# Designing a minibinder for molybdopterin-guanine dinucleotide biosynthesis adapter protein

Target, the bacterial molybdopterin-guanine dinucleotide biosynthesis adapter protein: MIDFPIPLLGFSAFSGTGKTTLLTRLLPILKRQGLRIAVAKHASHLFEIDHPRKDSYELRKAGASQMLVSARGRMALISESDTKLPEPGLGQMLDYLDTSHLDLVLVEGFKNEAIYKIELHRPALGKPLLCHTDPYIIAVATDEAIPGVPHCLPILNLNDPQEIAGFIRQYMHRYGENGLNDQPSHRLQRQLC

Starting binder: MSDITVNAIIDDPDGNGDPDVPAPVLIFARDRDTGRRLRVRAEAPLRELDEYLDEIAAALARR

The predicted pose of the binder on its target:
Amino acid sequence: MIDFPIPLLGFSAFSGTGKTTLLTRLLPILKRQGLRIAVAKHASHLFEIDHPRKDSYELRKAGASQMLVSARGRMALISESDTKLPEPGLGQMLDYLDTSHLDLVLVEGFKNEAIYKIELHRPALGKPLLCHTDPYIIAVATDEAIPGVPHCLPILNLNDPQEIAGFIRQYMHRYGENGLNDQPSHRLQRQLC
Amino acid sequence: MSDITVNAIIDDPDGNGDPDVPAPVLIFARDRDTGRRLRVRAEAPLRELDEYLDEIAAALARR
């Protein structure tokens, strides 16, 4: 389990379930409640090498050690990393945050990390429930009635971001309540399955 | 074929209440086949982050 000074909560879902869409609906609600939030995200890509982006290449040929990448009108500074440095996992990436000014970190992806997560599930996609194989799932948000969710796991309405935000606030309450993090309420829910 | 992993963190200490407003993002990309890596500091809205990560991954795959 990653030990982090502020609440850390993931979302787990198969592709096409709507993780990013849910996050974009949750952030305004949580912000309106006064929360300061960071988001961590992981993605994997397979590319056929013969599909280059000309803009990035041309900027690099101008001799800069850092490149500007124009994507949808965005500009960036890019530097190549030393190949000897390890790729950061979630824990190391989180060290880049100034947590003194944050209340919550939401995580999309990082499926193998031992963090508490909400599963997003749409039965119409025909994918299995992740809560059967991931012991860190503490709730399931779904858009239809589903059989097979363990009795100990809360079921949330995937189409009701207000309800999901409420669950997140309850999770945060236990995590940061009076500085006491030794109460195992979320752990107990996981253990009852 | 290049197998690129991309990890990103959106660091918005004031809380992002608008997923269409750019926020600071730190991106780590790695080509698992070559070992080449990029570190990117940028601003991107959450709603467009996936497409931006695809662009960073494609840029790394071409190098």

Every structure and effect described here comes from computational prediction, not from measurement.

## Design 1

Estimate whether changing the starting binder's Thr5 to Ser, Val6 to Glu and Arg37 to Glu improves, impairs or maintains predicted binding.

Result: Likely impairs it greatly. Originally, Thr5 and Val6 in the binder's first strand hydrogen-bond to target Glu87 and Ala43, while third-strand Arg37 bonds to the target backbone at Thr83 and Leu85. The variant cannot be placed reliably, so no single change can be blamed. The starting binder remains the current lead.

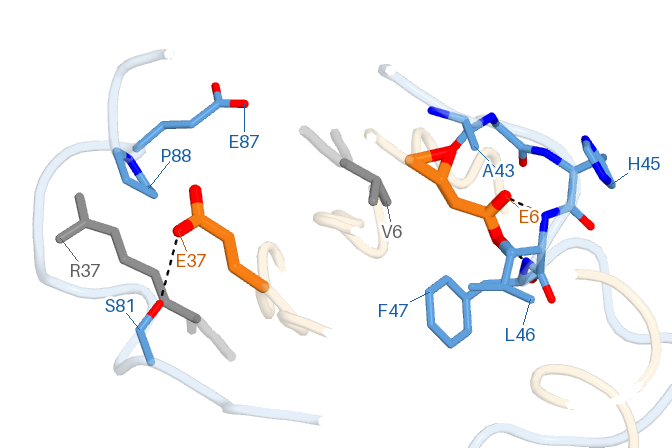
Arg37 to Glu and Val6 to Glu near target Ala43, Ser81 and Glu87, with old side chains gray, new ones orange and target residues blue. Only one of the repeated predictions is pictured each time, with dashes for its possible hydrogen bonds; only those that persist from model to model count as bonds in the text.

## Design 2

Does the binder lose predicted affinity with Arg39 to Ile?

Result: No, it is predicted to gain affinity. This third-strand position keeps its backbone hydrogen bond with target Ser79 but gives up a bond to target Tyr96. Branched isoleucine favors strands and may steady the backbone pairing. Elsewhere, binder Asp11 gains a bond to target His101. This design becomes the current lead.

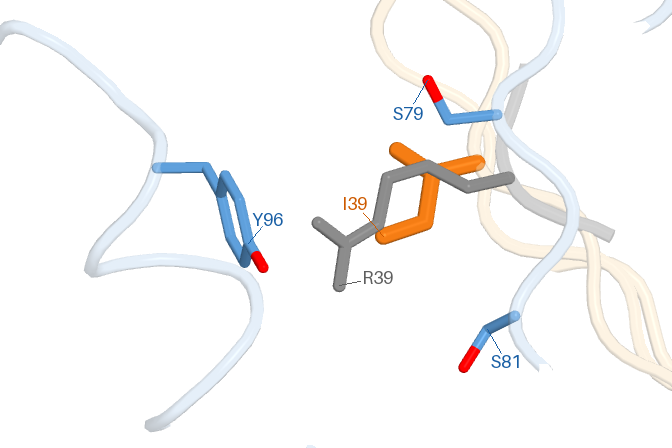
Arg39 to Ile, with target Ser79, Ser81 and Tyr96.

## Design 3

Tag the binder variant with Ser2 to Arg, Asp3 to His and Asp12 to Gly as a predicted better, worse or tie.

Result: Tie. In the first strand, Arg2 keeps the backbone bond with target Phe47, and His3 adds a hydrogen bond to target Ser44. In the following loop, Gly12 loses the aspartate's salt bridge with target Lys31 and its bonds to Ile37. Gains and losses may cancel. The current lead stays.

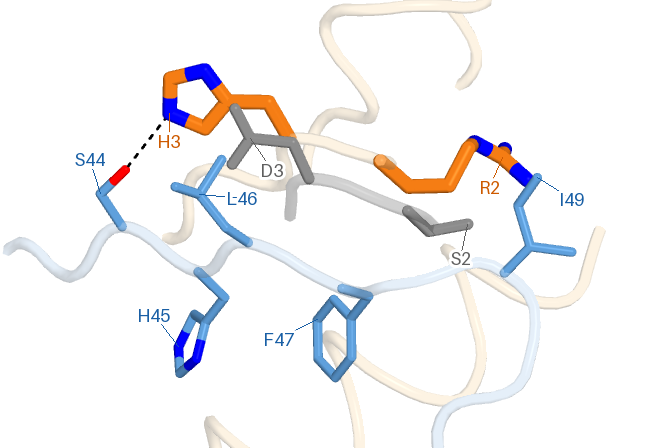
Ser2 to Arg and Asp3 to His, with target Ser44, Leu46 and Phe47.

## Design 4

With Asn7 to His, Asp50 to Tyr and Glu55 to Arg, would you expect a stronger or weaker binder?

Result: Much weaker, by prediction. In the current lead, first-strand Asn7 hydrogen-bonds to target His42. On the binder's helix, Asp50 forms a salt bridge with target Lys41, and Glu55 lies against target Ala71 and Arg72. Removing two acids near positive residues could be costly, but no dependable complex emerges to check this. The changes are dropped.

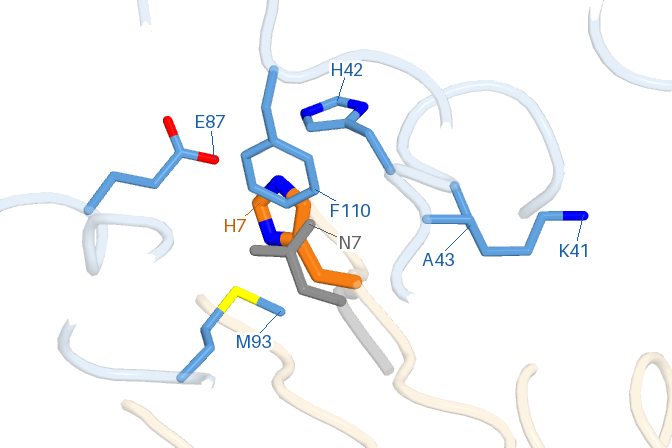
Asn7 to His, with target His42, Met93 and Phe110.

## Design 5

Is predicted binding lost with the binder's Asn7 to His and Arg30 to Lys?

Result: Yes, predicted binding declines. His7 keeps the asparagine's contacts with target His42, Met93 and Phe110 and adds a bond to the Pro88 backbone. In the second strand, the shorter Lys30 loses arginine's salt bridge with target Glu87. That looks the likelier cause, though neither change is tested alone. The current lead is unchanged.

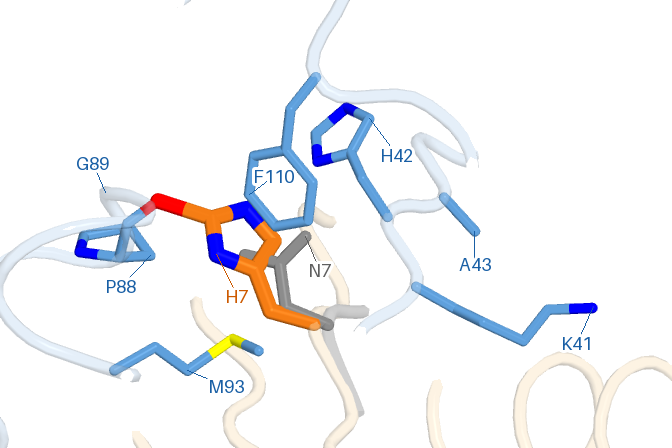
Asn7 to His, with target His42, Pro88, Met93 and Phe110.

## Design 6

Estimate whether the binder's Arg37 to Glu and Ala59 to Glu improve, impair or maintain predicted binding.

Result: They likely improve it greatly. Arg37 rests on target Glu87, whereas Glu37 makes a backbone bond with target Ser81 and lies against Thr83. Binder Gly35 also bonds to Thr83, suggesting a longer strand pairing. On the helix, Glu59 loses alanine's contact with target Leu59 and only grazes Leu68. The pair shares the credit and forms the new current lead, so Glu37 need not explain the setback in Design 1.

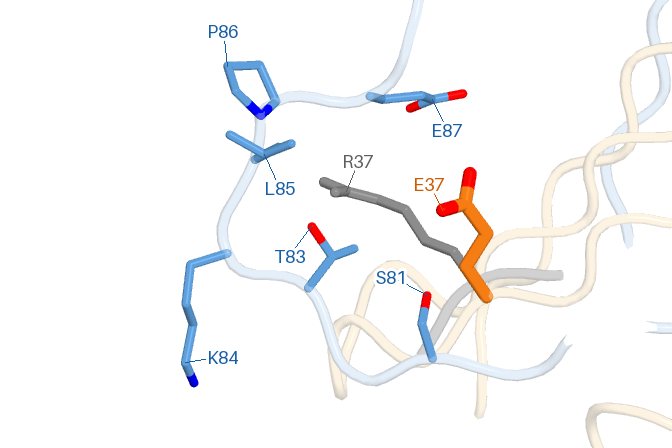
Arg37 to Glu, with target Ser81, Thr83 and Glu87.

## Design 7

Does the binder lose predicted affinity with Ile9 to Phe and Leu53 to Glu?

Result: Yes, the predicted loss is large. First-strand Ile9 sits against the target's hydrophobic Met93, Leu94 and Leu97, while helical Leu53 just brushes target His45. The variant has no trustworthy placement, leaving both the added bulk and the added charge under suspicion. Neither change is kept.

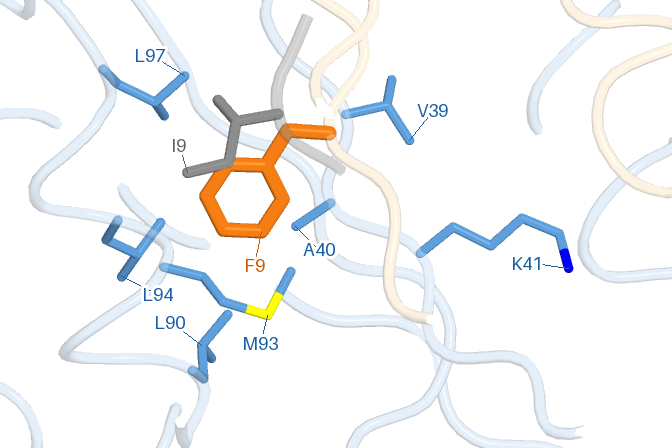
Ile9 to Phe, with target Met93, Leu94 and Leu97.

## Design 8

Tag the binder variant with Ile9 to Phe alone as a predicted better, worse or tie.

Result: Worse, by a wide margin. Phe9 still touches target Leu94 and Leu97 but trades Met93 for Ala40, and binder Leu26 loses contact with target Tyr96. The ring probably fits this patch poorly, so being hydrophobic is not enough. This change could by itself account for Design 7. Ile9 stays.

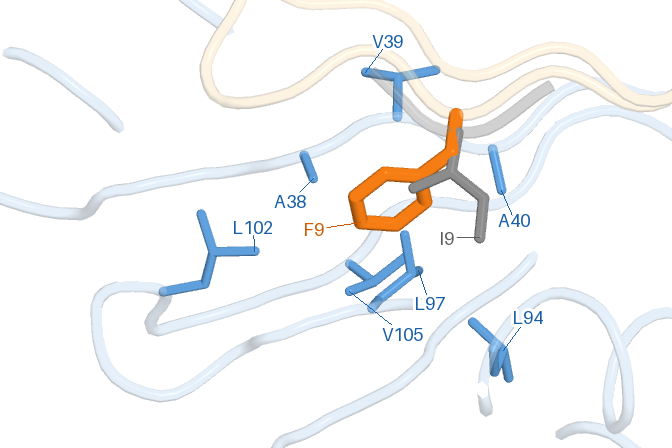
Ile9 to Phe, with target Ala40, Leu94 and Leu97.

## Design 9

With Met1 to Asp and Leu46 to Gln, would you expect a stronger or weaker binder?

Result: Far weaker, as modelled. The binder's terminal Met1 covers target Leu46, Phe47 and Glu48, and its helical Leu46 lightly touches target Leu27. Neither polar replacement holds a lasting contact, and binder Ser2 loses its backbone bond with target Phe47. The first strand may be fraying at its tip. The current lead stands.

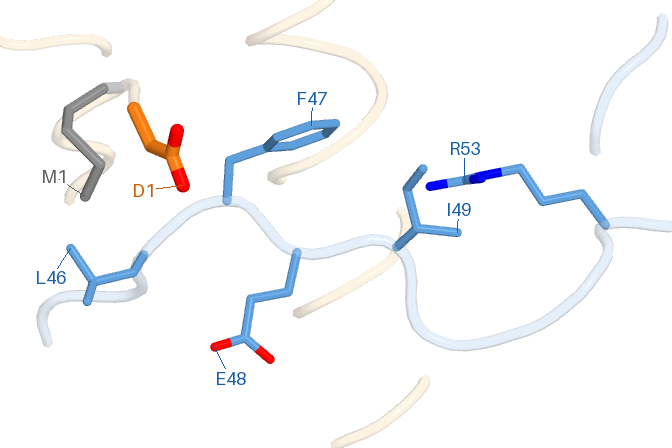
Met1 to Asp, with target Leu46, Phe47 and Glu48.

## Design 10

Is predicted binding lost with the binder's Asp3 to Glu?

Result: No, it is predicted to be preserved. The longer first-strand side chain still lies against target Leu46 and now hydrogen-bonds to target Ser44. As with His3 in Design 3, that extra bond brings no clear net gain. Asp3 is retained.

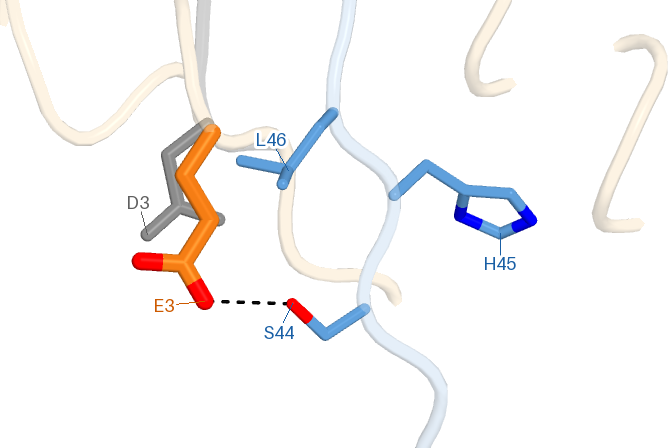
Asp3 to Glu, with target Ser44, His45 and Leu46.

## Design 11

Estimate whether the binder's Pro13 to Ala, Arg32 to Glu and Leu53 to Glu improve, impair or maintain predicted binding.

Result: They likely impair it severely. Loop residue 32 swaps a salt bridge with target Glu87 for a like-charge clash, a plausible cause. Ala13 trades proline's backbone bond to target Lys31 for one with Ile37, and helical Glu53 gains a salt bridge with target Lys41. Binder Thr5 also loses its bond to Glu87. The set is discarded.

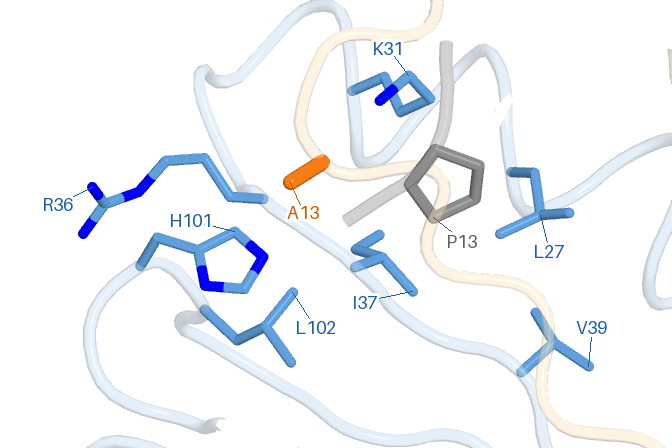
Pro13 to Ala, with target Lys31, Arg36 and Ile37.

## Design 12

Does the binder lose predicted affinity with Ile10 to Leu, Asp12 to Ala and Ala42 to Gly?

Result: No, predicted affinity is preserved. Leu10 and Ala12 keep their backbone bonds with target Val39 and Ile37, although the aspartate's salt bridge with target Lys31 disappears. In the third strand, Gly42 lacks the methyl group that sits on target Ala76. The salt bridge appears dispensable here. The current lead holds.

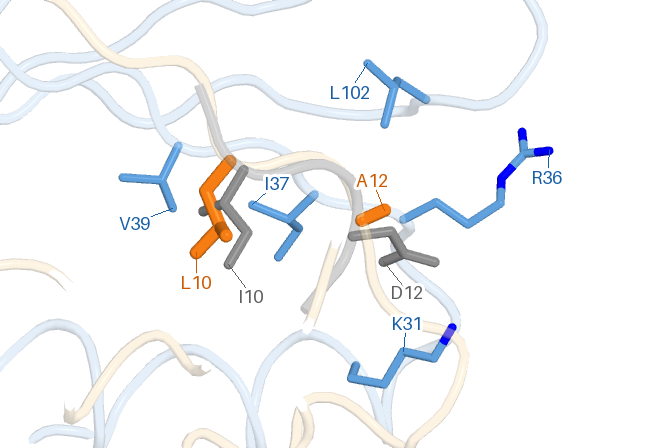
Asp12 to Ala and Ile10 to Leu, with target Lys31, Ile37 and Val39.

## Design 13

Tag the binder variant with Asp12 to Glu and Phe28 to Asn as a predicted better, worse or tie.

Result: Worse. Glu12 keeps the charge but only skims target Lys31 and Ile37, losing the aspartate's bonds. In the second strand, Phe28 lies on target Met93 and Tyr96, while Asn28 touches Pro88 and Met93 and misses Tyr96. Since other designs tolerate losing Asp12, the missing aromatic ring is the stronger suspect. Neither change carries forward.

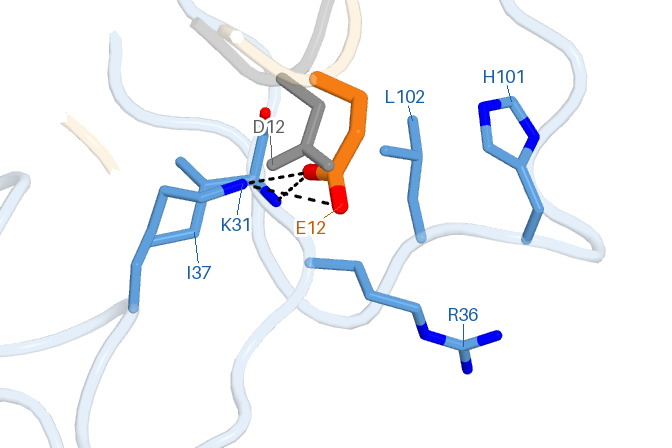
Asp12 to Glu, with target Lys31, Arg36 and Ile37.

## Design 14

With Ile9 to Val and Glu55 to Leu, would you expect a stronger or weaker binder?

Result: A much weaker one is predicted. The smaller Val9 keeps target Met93 and Leu97 but exchanges Leu94 for Ala40. Helical Leu55 loses the glutamate's faint contact with target Ser70 and Ala71. These modest shifts do not explain so large a drop, and either change could be responsible. The current lead remains.

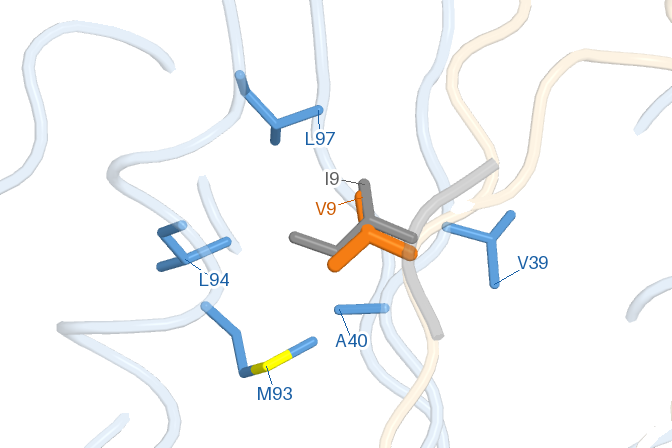
Ile9 to Val, with target Ala40, Met93, Leu94 and Leu97.

## Design 15

Is predicted binding lost with the binder's Ile10 to Leu, Asp12 to Ala and Pro13 to Ala?

Result: No, predicted binding is gained. Leu10 still pairs with target Val39. Ala12 gives up the salt bridge with target Lys31 but nestles against Leu27, and both alanines make backbone bonds with target Ile37. Unlike proline, Ala13 has a backbone NH to donate, which may extend the pairing. Design 12 shares the first two changes and only ties, pointing to Ala13, though this design also retains Ala42. It becomes the current lead.

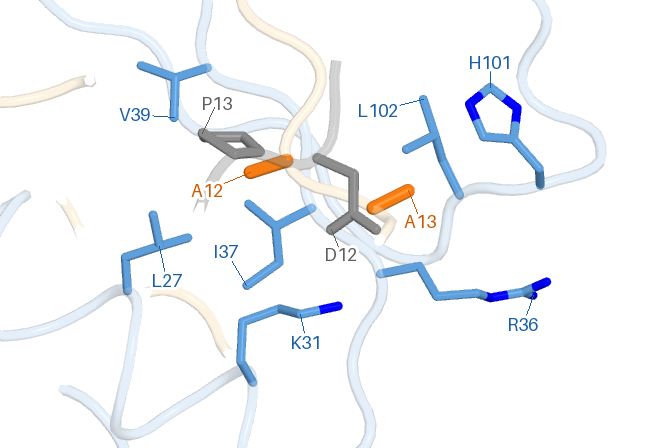
Asp12 to Ala and Pro13 to Ala, with target Leu27, Lys31, Arg36 and Ile37.

## Design 16

Estimate whether the binder's Ala12 to Leu and Leu46 to His improve, impair or maintain predicted binding.

Result: They likely impair it sharply. Binder Ala12 touches target Leu27, and binder Leu46 lies along Leu23, Thr24 and Leu27 of the same target helix. A larger residue at 12 might crowd this surface, and a polar ring at 46 might suit it poorly, but the variant's position is too uncertain to tell. Both are dropped.

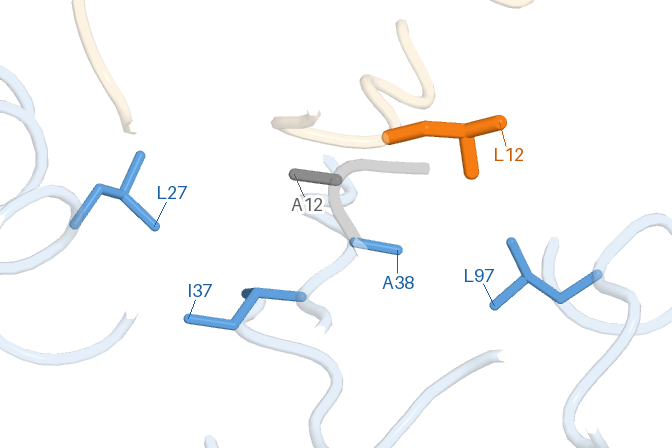
Ala12 to Leu, with target Leu27, Ile37 and Ala38.

## Design 17

Does the binder lose predicted affinity with Ala13 to Gly, Glu37 to Arg and Arg63 to Gln?

Result: Yes, a great deal is predicted to be lost. In the current lead, Ala13 and Glu37 pair with the target backbone at Ile37 and Ser81, and terminal Arg63 forms a salt bridge with target Glu80. The changes loosen a loop, undo part of Design 6 and remove a charge pair. With no credible complex, their effects cannot be separated. None is kept.

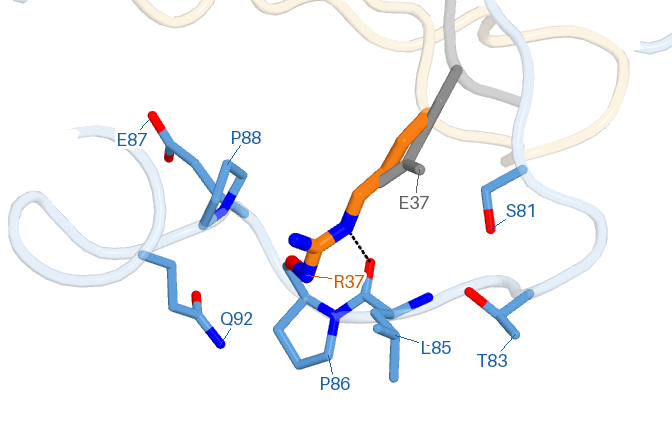
Glu37 to Arg, with target Ser81, Thr83 and Glu87.

## Design 18

Tag the binder variant with Asn16 to Asp and Arg41 to Leu as a predicted better, worse or tie.

Result: Worse. Loop residue 16 stays at the fringe near target Lys31. In the third strand, Leu41 touches target Ile78, but its backbone bond moves from target Leu77 to Ala76. The strand pairing may be disturbed, although neither change is isolated. The current lead is retained.

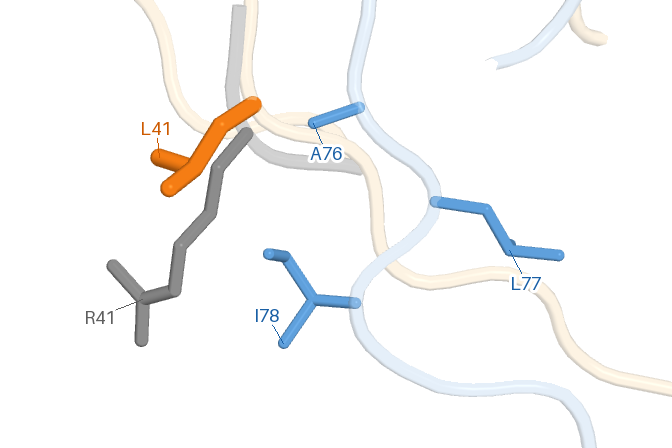
Arg41 to Leu, with target Ala76, Leu77 and Ile78.

## The best design and what the target favors

Design 15 is the best overall, predicted to bind far better than the starting binder. It carries Ile10 to Leu, Asp12 to Ala, Pro13 to Ala, Arg37 to Glu, Arg39 to Ile and Ala59 to Glu.

Final binder: MSDITVNAILDAADGNGDPDVPAPVLIFARDRDTGRELIVRAEAPLRELDEYLDEIAAELARR

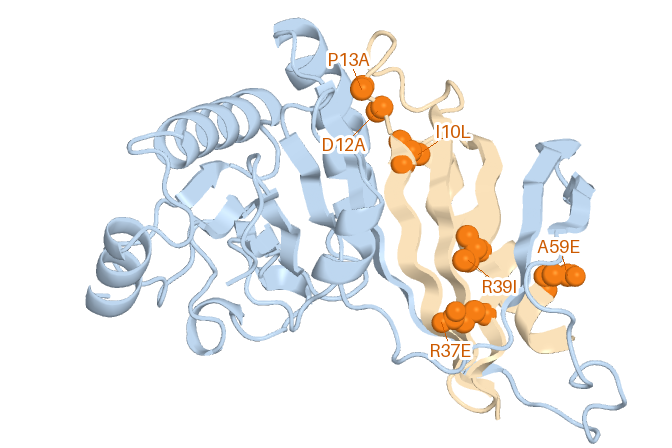
The whole final complex, with the target pale blue, the binder pale orange and side chains that differ from the start as orange spheres.

The predictions favor backbone pairing along two target strands. Binder residues 2 to 13 follow the target from Phe47 to Ile37, while binder residues 37, 39 and 41 pair with target Ser81, Ser79 and Leu77. Isoleucine is favored at 39, and the best design has small alanines at 12 and 13 and glutamate at 37.

Hydrophobic side chains complete the modelled interface: binder Ile9 against target Met93 and Leu97, Phe28 against Met93 and Tyr96, Leu46 against Leu23 and Leu27, and Met1 near Phe47. Complementary charges surround them, with binder Arg30 and Arg32 facing target Glu87, Arg63 facing Glu80, and Asp50 and Glu55 facing Lys41 and Arg72. Position 3 tolerates several polar residues, and its extra hydrogen bond earns no clear benefit.

The clearest thing to avoid is phenylalanine at binder position 9. Less certainly, because the changes come in groups, the predictions disfavor polar residues at 1, 28 and 46, an acid at 32, and replacing the acids at 50 and 55.